The surface this binder covers, on a PAC2 family protein, is one face of a helix and the loops beside it. It mixes aromatic and other greasy side chains with charged ones.

Target: MELRFLNKPEMSKPRMLVGLPGMGMVARTTINYFMEFLEPELFADIPMPYLSPSIAFFEKGLVVPIDREISPFKFYYSQKENIILFSGDIQFGYVSKDNELALKILEAAELCGVDIIYTVIATHVQKYVEEPEVFGVATSPELLRFLGSRGVKIADGSLKISGVNGLVIEYALRKGINGIALLSETAFPEALDIKACHAGIKKVSGLLGIDIDLSRIETEAKRFDEGFKKYLKDIQEKKRKEEDLGYIG

Starting minibinder, 88 residues: SEEAQKVRELAIQLQQLLQEHGEVTPEAKAVLQQLKDAGDEYVVEILLEDDDDDLDEKQDLSVVIKNKDGDVVQFIHALVEKVDEELQ

Co-folded model of the target and the binder:
Amino acid sequence: MELRFLNKPEMSKPRMLVGLPGMGMVARTTINYFMEFLEPELFADIPMPYLSPSIAFFEKGLVVPIDREISPFKFYYSQKENIILFSGDIQFGYVSKDNELALKILEAAELCGVDIIYTVIATHVQKYVEEPEVFGVATSPELLRFLGSRGVKIADGSLKISGVNGLVIEYALRKGINGIALLSETAFPEALDIKACHAGIKKVSGLLGIDIDLSRIETEAKRFDEGFKKYLKDIQEKKRKEEDLGYIG
Amino acid sequence: SEEAQKVRELAIQLQQLLQEHGEVTPEAKAVLQQLKDAGDEYVVEILLEDDDDDLDEKQDLSVVIKNKDGDVVQFIHALVEKVDEELQ
């Protein structure tokens, strides 16, 4: 993997927010929400040309070249908020590639003088949660005290975070860079959980001190919650009526 | 699995299309059809309910995806313009 700088904006100890696809789509949705609000400028990427399709096209006996430029990993900078947003379109799911990518993200963080790295991800819970909790983990006890002072519960006991969204926090520690991961509860780990996304975005924007407009995602989360609760109620009423009919009949 | 990955991708696309447009566009209908066709491991349910506030003729659309065990693995909800065509 090769880190490519497209320009070099002037930065002074920027924050970094990292998001790749994962459980509940929380990390990726968080990055997309910040991208839309901040409209940051692309300044670096990690191109992956070997991810282009393993197919060649021919028309009327001639080669038809296709676009082979694949750049799924991009770095954006917001001067206004002094924050780097790393947007990943994919995770590999292979230990060698996930670790290589995490190390390349940390290489970029070092070169840019990043002060702290944030990720926002999900943690799986068995039952639907109307008010998802957001837990925190960090690279130092000082950061845990910071999280506590901001009303973020600290994750208790042993915890595993799979993939690049967690790996970047361990590698931040190893390179002497501050790191925080936030984990929103989700009952839908394989889906886009807008409730978990809203909870995570609200917490990280508060920690960053970025006054982001949450009204759209809050409205979406409320409608999701109302729709799902109605669905569950309708199913329970159907079951009750079927049991009553069987009892009478 | 490859089938689970495809269903997840289609569900995310559908949610984005519905939120962006506020209606069931031809593109959204195509994604719905692809969800229905994604394999035998999933059941797709479509629910349309009129908004009782009804000032703007909108409907609550829910798309429920269940695995073979009946567990809800995806729930998509959006407020859309009234659908006068069959989605089933």

Nothing here comes from a binding experiment: every structure and outcome is computed. Each mutant is compared with the reference, the best design so far, and its mutations, always in the binder, carry forward only if it comes out ahead. The first reference is the starting design, which the prediction cannot place reliably on the target.

## Mutant 1: Q15V, E49Y, F75M

What do Q15V in the first helix, E49Y in the first strand and F75M in the third strand do together? None of these positions has a known partner yet.

Prediction: The mutant comes out behind. It also lacks a reliable pose, so contacts cannot say why.

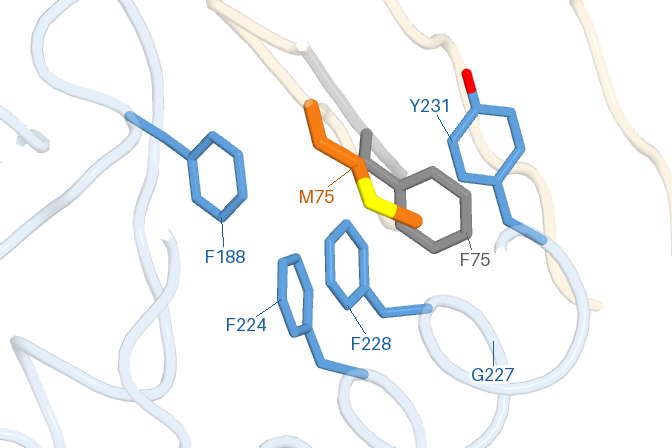
F75M near target F188, F224, F228 and Y231, with the old side chain gray, the new one orange and target residues blue. Dashes in these pictures mark polar contacts in a single prediction; a bond that most other predictions lack is treated as absent in the text.

## Mutant 2: Q74G

What happens when Q74G removes a side chain from the third strand? Q74 has no established contacts.

Prediction: This one comes out far ahead and becomes the reference. The binder now settles on the target, with G74 just brushing target F188, E190 and A191. The glutamine probably kept the strand from lying close to that loop.

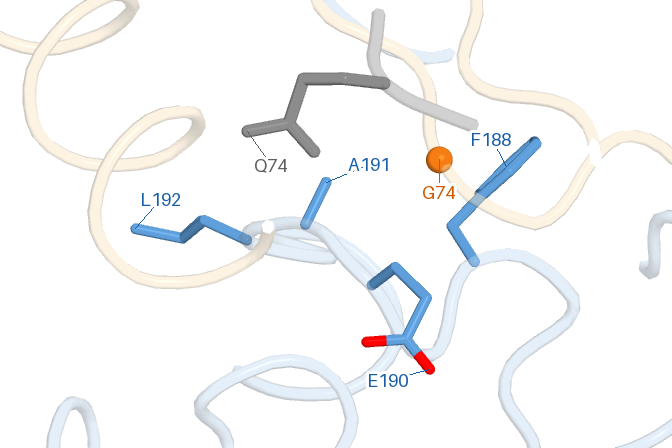
Q74G beside target F188, E190, A191 and L192.

## Mutant 3: V72I

How does V72I, one carbon larger, fare in the loop before that strand? V72 rests on target F188.

Prediction: Isoleucine comes out ahead and is kept. It holds on to F188 and also reaches target F228, plausibly filling space between the rings. Elsewhere, binder D60 gains a salt bridge to target K230.

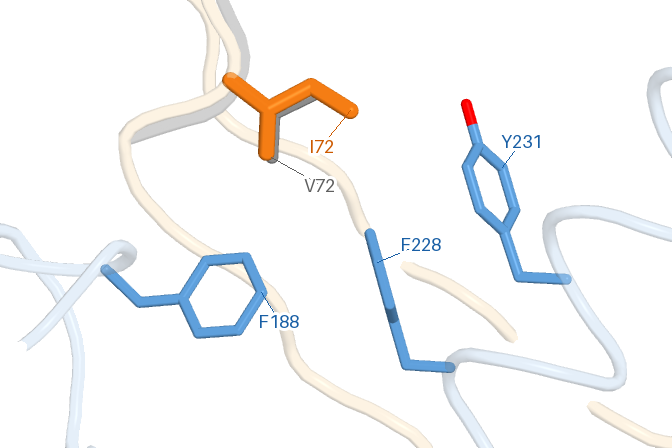
V72I with target F188, F228 and Y231.

## Mutant 4: A11M

Does A11M, a longer side chain in the first helix, matter? A11 sits against target A191.

Prediction: The two designs come out about level, so the reference stands. Methionine touches the same A191 and finds no new partner.

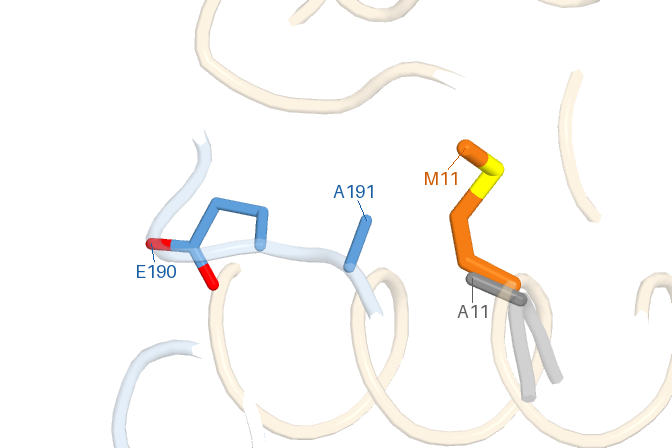
A11M next to target E190 and A191.

## Mutant 5: A11M, E49T, D71K

What if A11M is combined with E49T and the loop mutation D71K? A11 touches target A191, E49 lies against target D234, and D71 grazes target Q126.

Prediction: The combination comes out ahead, and all three mutations enter the reference. M11 and K71 keep the same partners, T49 hydrogen-bonds to D234, and binder I72 now also meets target Y231. Replacing an acid beside an acid with a hydroxyl plausibly helps, though this mutant cannot divide the credit.

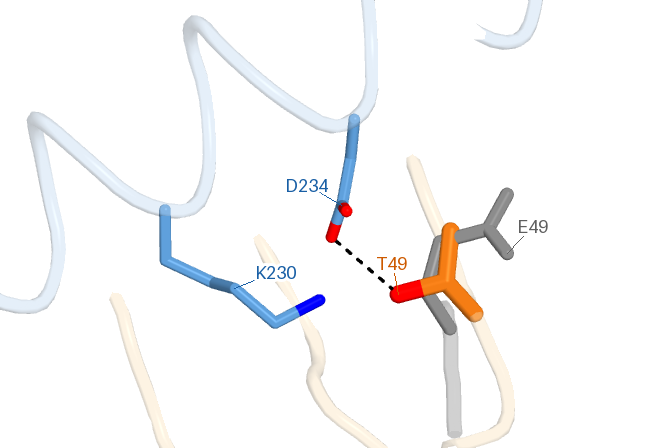
E49T near target K230 and D234.

## Mutant 6: I72V

What does the reversal I72V do in this new setting? I72 touches target F188, F228 and Y231.

Prediction: Valine comes out behind. It reaches only F188, which supports the idea that isoleucine's extra carbon ties this loop to the target helix.

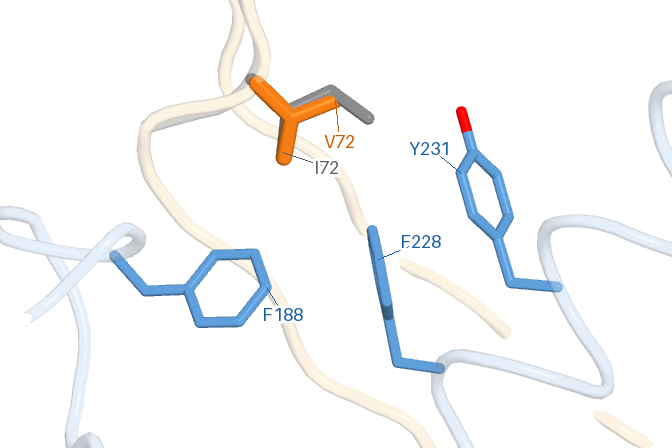
I72V with target F188, F228 and Y231.

## Mutant 7: G74R

How does G74R, with its long, positive side chain, compare? G74 lies lightly against target F188, E190 and A191.

Prediction: The mutant lands far behind, with no dependable pose. Arginine could in principle pair with E190, but there seems to be too little room for it.

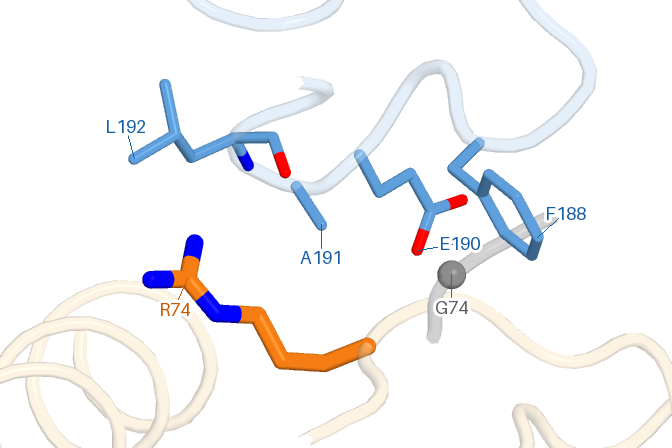
G74R beside target F188, E190, A191 and L192.

## Mutant 8: E45R, L47A, V64A

What follows from E45R, L47A and V64A in the first two strands? E45 grazes target Y231, V64 packs against it, and L47 spans target Y231, D234 and I235.

Prediction: Together they come out far behind. All three positions still touch Y231, but A47 misses D234 and I235. The binder shifts, its R8 leaving target M25 and its Q15 leaving target L192. Thinner hydrophobic packing is a likely cause, although the charge reversal may contribute.

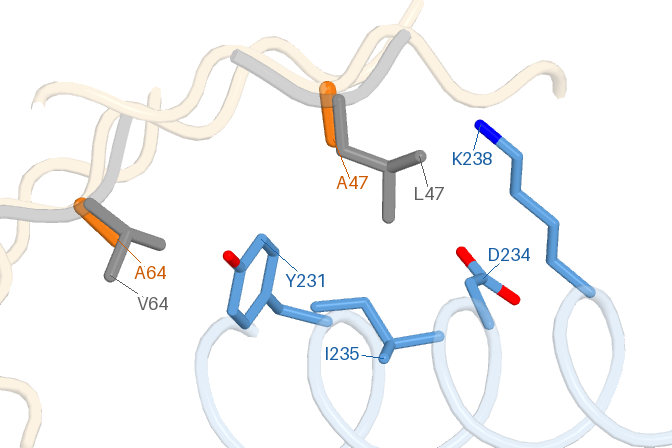
L47A and V64A facing target Y231, D234, I235 and K238.

## Mutant 9: R8Q, Y42L, K66G

Where do R8Q, Y42L and K66G leave the design? R8, in the first helix, touches target G22 and M25, hydrogen-bonds to the backbone of target G22 and P189, and forms a salt bridge with target E190. Y42, in the first strand, also hydrogen-bonds to E190, while K66, in the second, has no lasting target contact.

Prediction: They put it far behind. Q8 keeps the backbone bonds but loses the salt bridge and M25, and neither L42 nor G66 holds the target. Binder K71 gains a hydrogen bond to target Q126, while binder L47 slips off target D234. Leaving E190 short of polar partners may be the main cost, but no mutation is isolated.

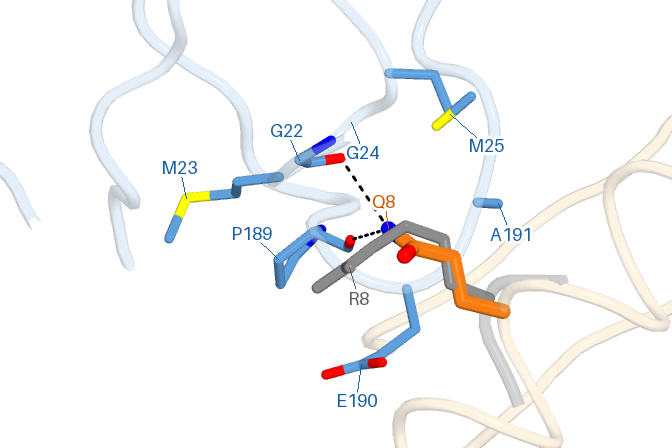
R8Q among target G22, M25, P189 and E190.

## Mutant 10: F75E

What is the effect of F75E, an acid in place of a ring? F75 nestles among target F188, F224, G227, F228 and Y231.

Prediction: Glutamate comes out far behind, and the binder can no longer be placed with confidence. Burying a charge among aromatic rings is probably too costly.

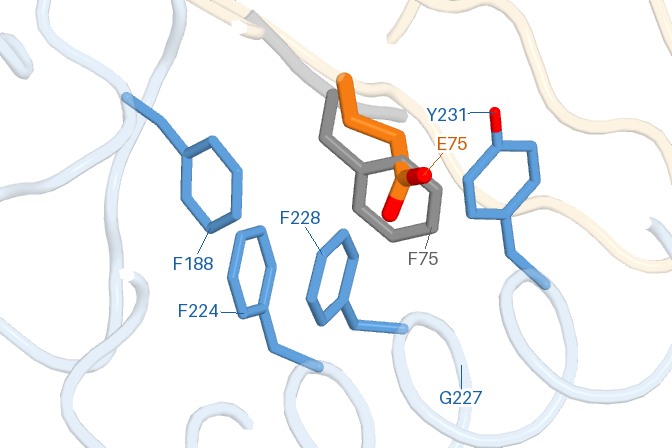
F75E laid onto the earlier design's pose, with target F188, F224, G227, F228 and Y231.

## Mutant 11: G74F

How does G74F, large but uncharged, fare? G74 only skims target F188, E190 and A191.

Prediction: It finishes far behind. F74 packs against target A191 and L192, but binder R8 loses its hydrogen bonds to the backbone of target G22 and P189, bonding to that of E190 instead. The ring appears to disturb the close fit that glycine allows.

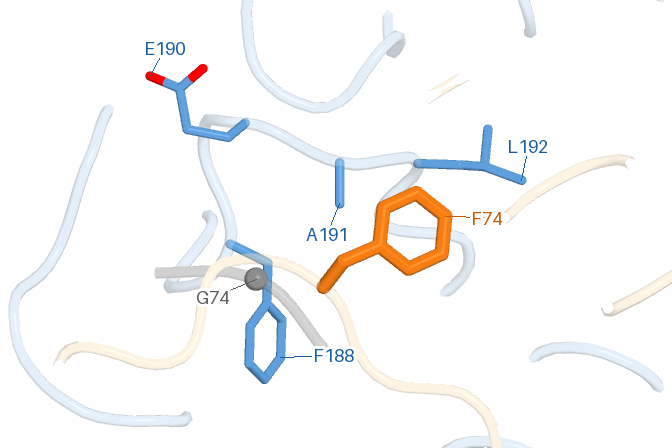
G74F beside target F188, E190, A191 and L192.

## Mutant 12: R8K, T49S, G74F

What if G74F comes with the conservative swaps R8K and T49S? R8 engages target G22, M25, P189 and E190, T49 bonds to target D234, and G74 brushes the loop around E190.

Prediction: This set comes out far behind, without a trustworthy pose. G74F was already costly alone, so little can be learned about lysine or serine.

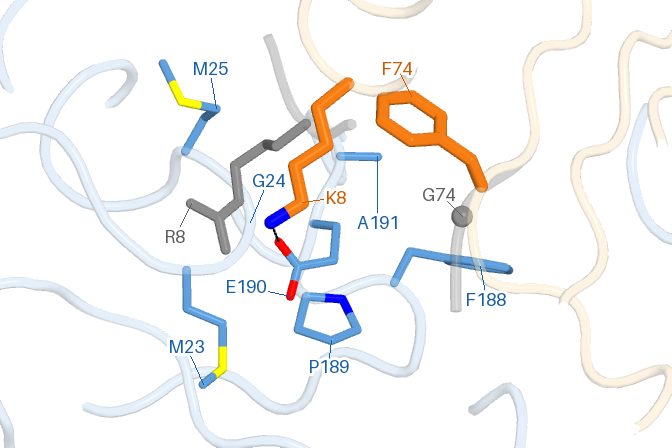
R8K and G74F near target M25, F188, P189 and E190.

## Mutant 13: F75I

How does F75I, still hydrophobic but without a ring, compare? F75 contacts target F188, F224, G227, F228 and Y231.

Prediction: Isoleucine comes out behind. It keeps the aromatic partners but misses G227, and binder Q15 loses target L192. Binder H77 gains contacts with target F224 and the G227 backbone, and binder T49 bonds to target K230, yet these do not compensate. A flat ring probably fills this hollow better.

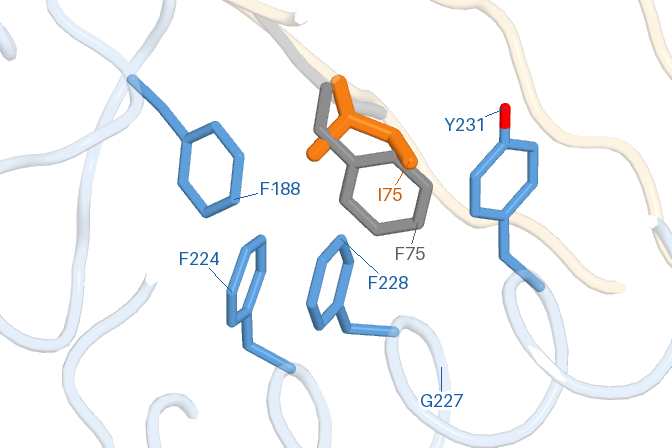
F75I among target F188, F224, G227, F228 and Y231.

## Mutant 14: D60E

What does lengthening an acid with D60E do in the second strand? D60 forms a salt bridge with target K230, close to the like charge of target D234.

Prediction: The longer acid comes out behind. Its own contacts are the same and do not explain the result, though binder I72 loses touch with target Y231.

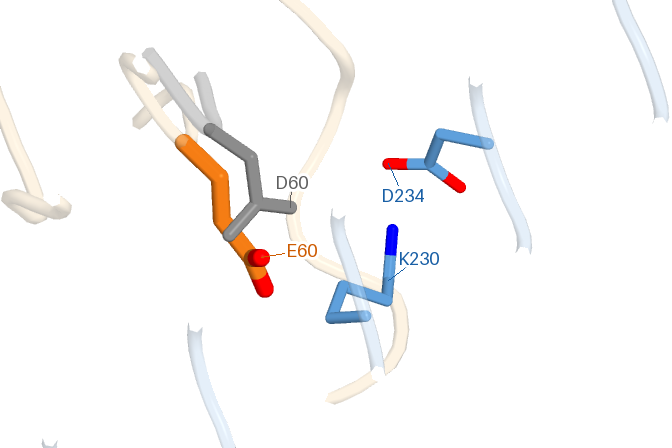
D60E with target K230 and D234.

## Mutant 15: T49E

What happens when T49E alone restores the original glutamate? T49 packs against target D234 and hydrogen-bonds to it.

Prediction: The reversal comes out far behind. E49 gains a salt bridge to target K230 but puts its negative charge near D234. Binder L47 also loses D234, while binder K71 bonds to target Q126. Repulsion and the lost hydrogen bond likely outweigh the gains, suggesting that E49T mattered in mutant 5.

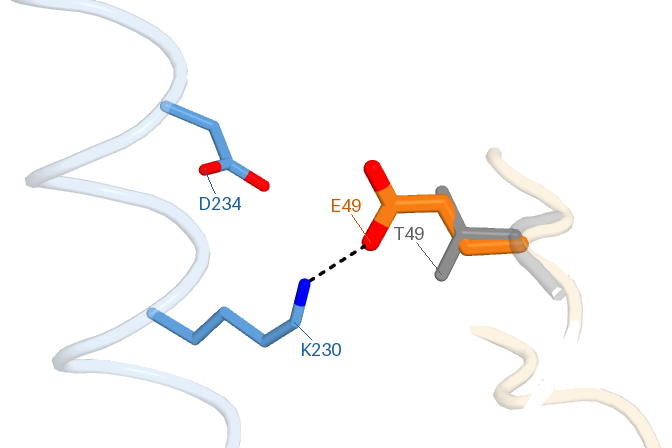
T49E near target K230 and D234, with the old binder laid onto the new pose.

## Mutant 16: R8E

What does the charge reversal R8E do? R8 pairs with target E190, touches target M25 and bonds to the backbone of target G22 and P189.

Prediction: Glutamate falls far behind. It touches only E190, now a like charge. It cannot donate the backbone hydrogen bonds either, so it probably loses on both charge and bonding.

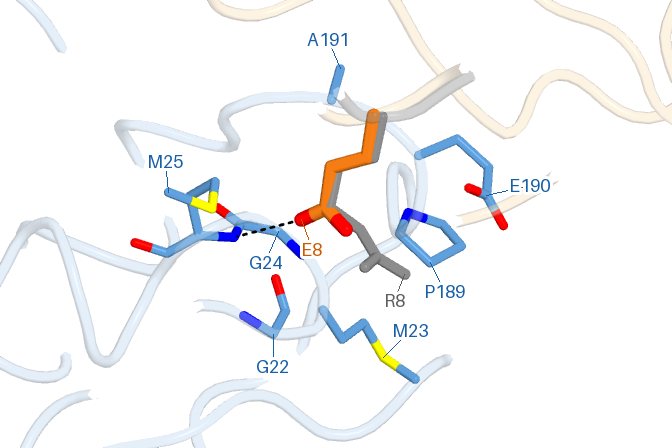
R8E among target G22, M25, P189 and E190.

## Mutant 17: E45G, I72L, F75W

How do E45G, I72L and F75W act together? E45 grazes target Y231, while I72 and F75 share target F188, F228 and Y231.

Prediction: The mutant comes out far behind, with no reliable pose. Tryptophan may crowd the site, leucine may have the wrong shape, or glycine may loosen the first strand; the effects cannot be separated.

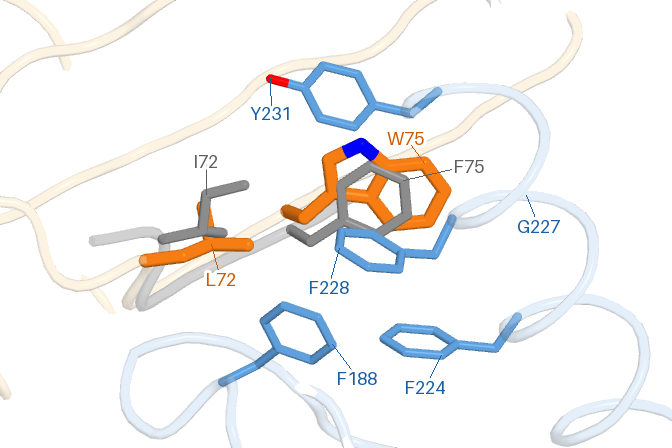
F75W and I72L laid onto the earlier design's pose, with target F188, F224, F228 and Y231.

## What the target wants

The best design overall is mutant 5, which carries A11M, E49T, D71K, V72I and Q74G. It comes out far ahead of the start in the prediction and has a confident interface.

Final design: SEEAQKVRELMIQLQQLLQEHGEVTPEAKAVLQQLKDAGDEYVVEILLTDDDDDLDEKQDLSVVIKNKDGKIVGFIHALVEKVDEELQ

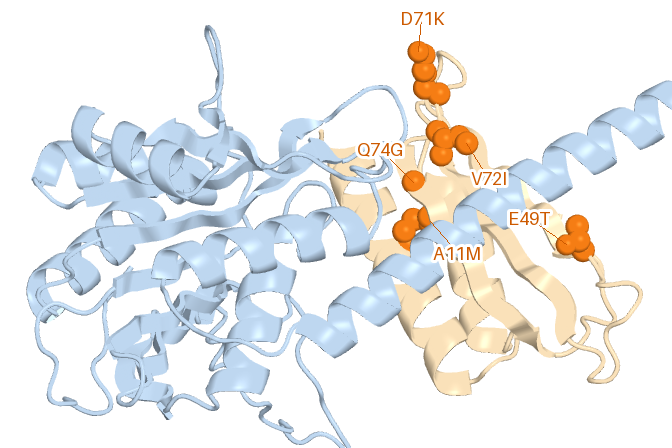
The final complex, with the target pale blue, the binder pale orange and side chains that differ from the start as orange spheres.

The predictions favor a close hydrophobic fit on the target's aromatic cluster of F188, F224, F228 and Y231, with phenylalanine at binder position 75 and isoleucine at 72. Binder L47 and V64 extend this packing along the target helix, though they were only changed together.

At the target loop around E190, they favor glycine at binder position 74, which probably lets neighboring V73 make its backbone hydrogen bond to E190. Arginine at binder position 8 supplies both a positive charge and hydrogen bonds to the target backbone, with binder Y42 also holding E190.

On the charged edge of the target helix, the predictions prefer threonine at binder position 49, facing D234, and the short aspartate at 60, facing K230. They disfavor bulk at binder position 74, smaller side chains at 72 or 75, and glutamate at 8, 49 or 75.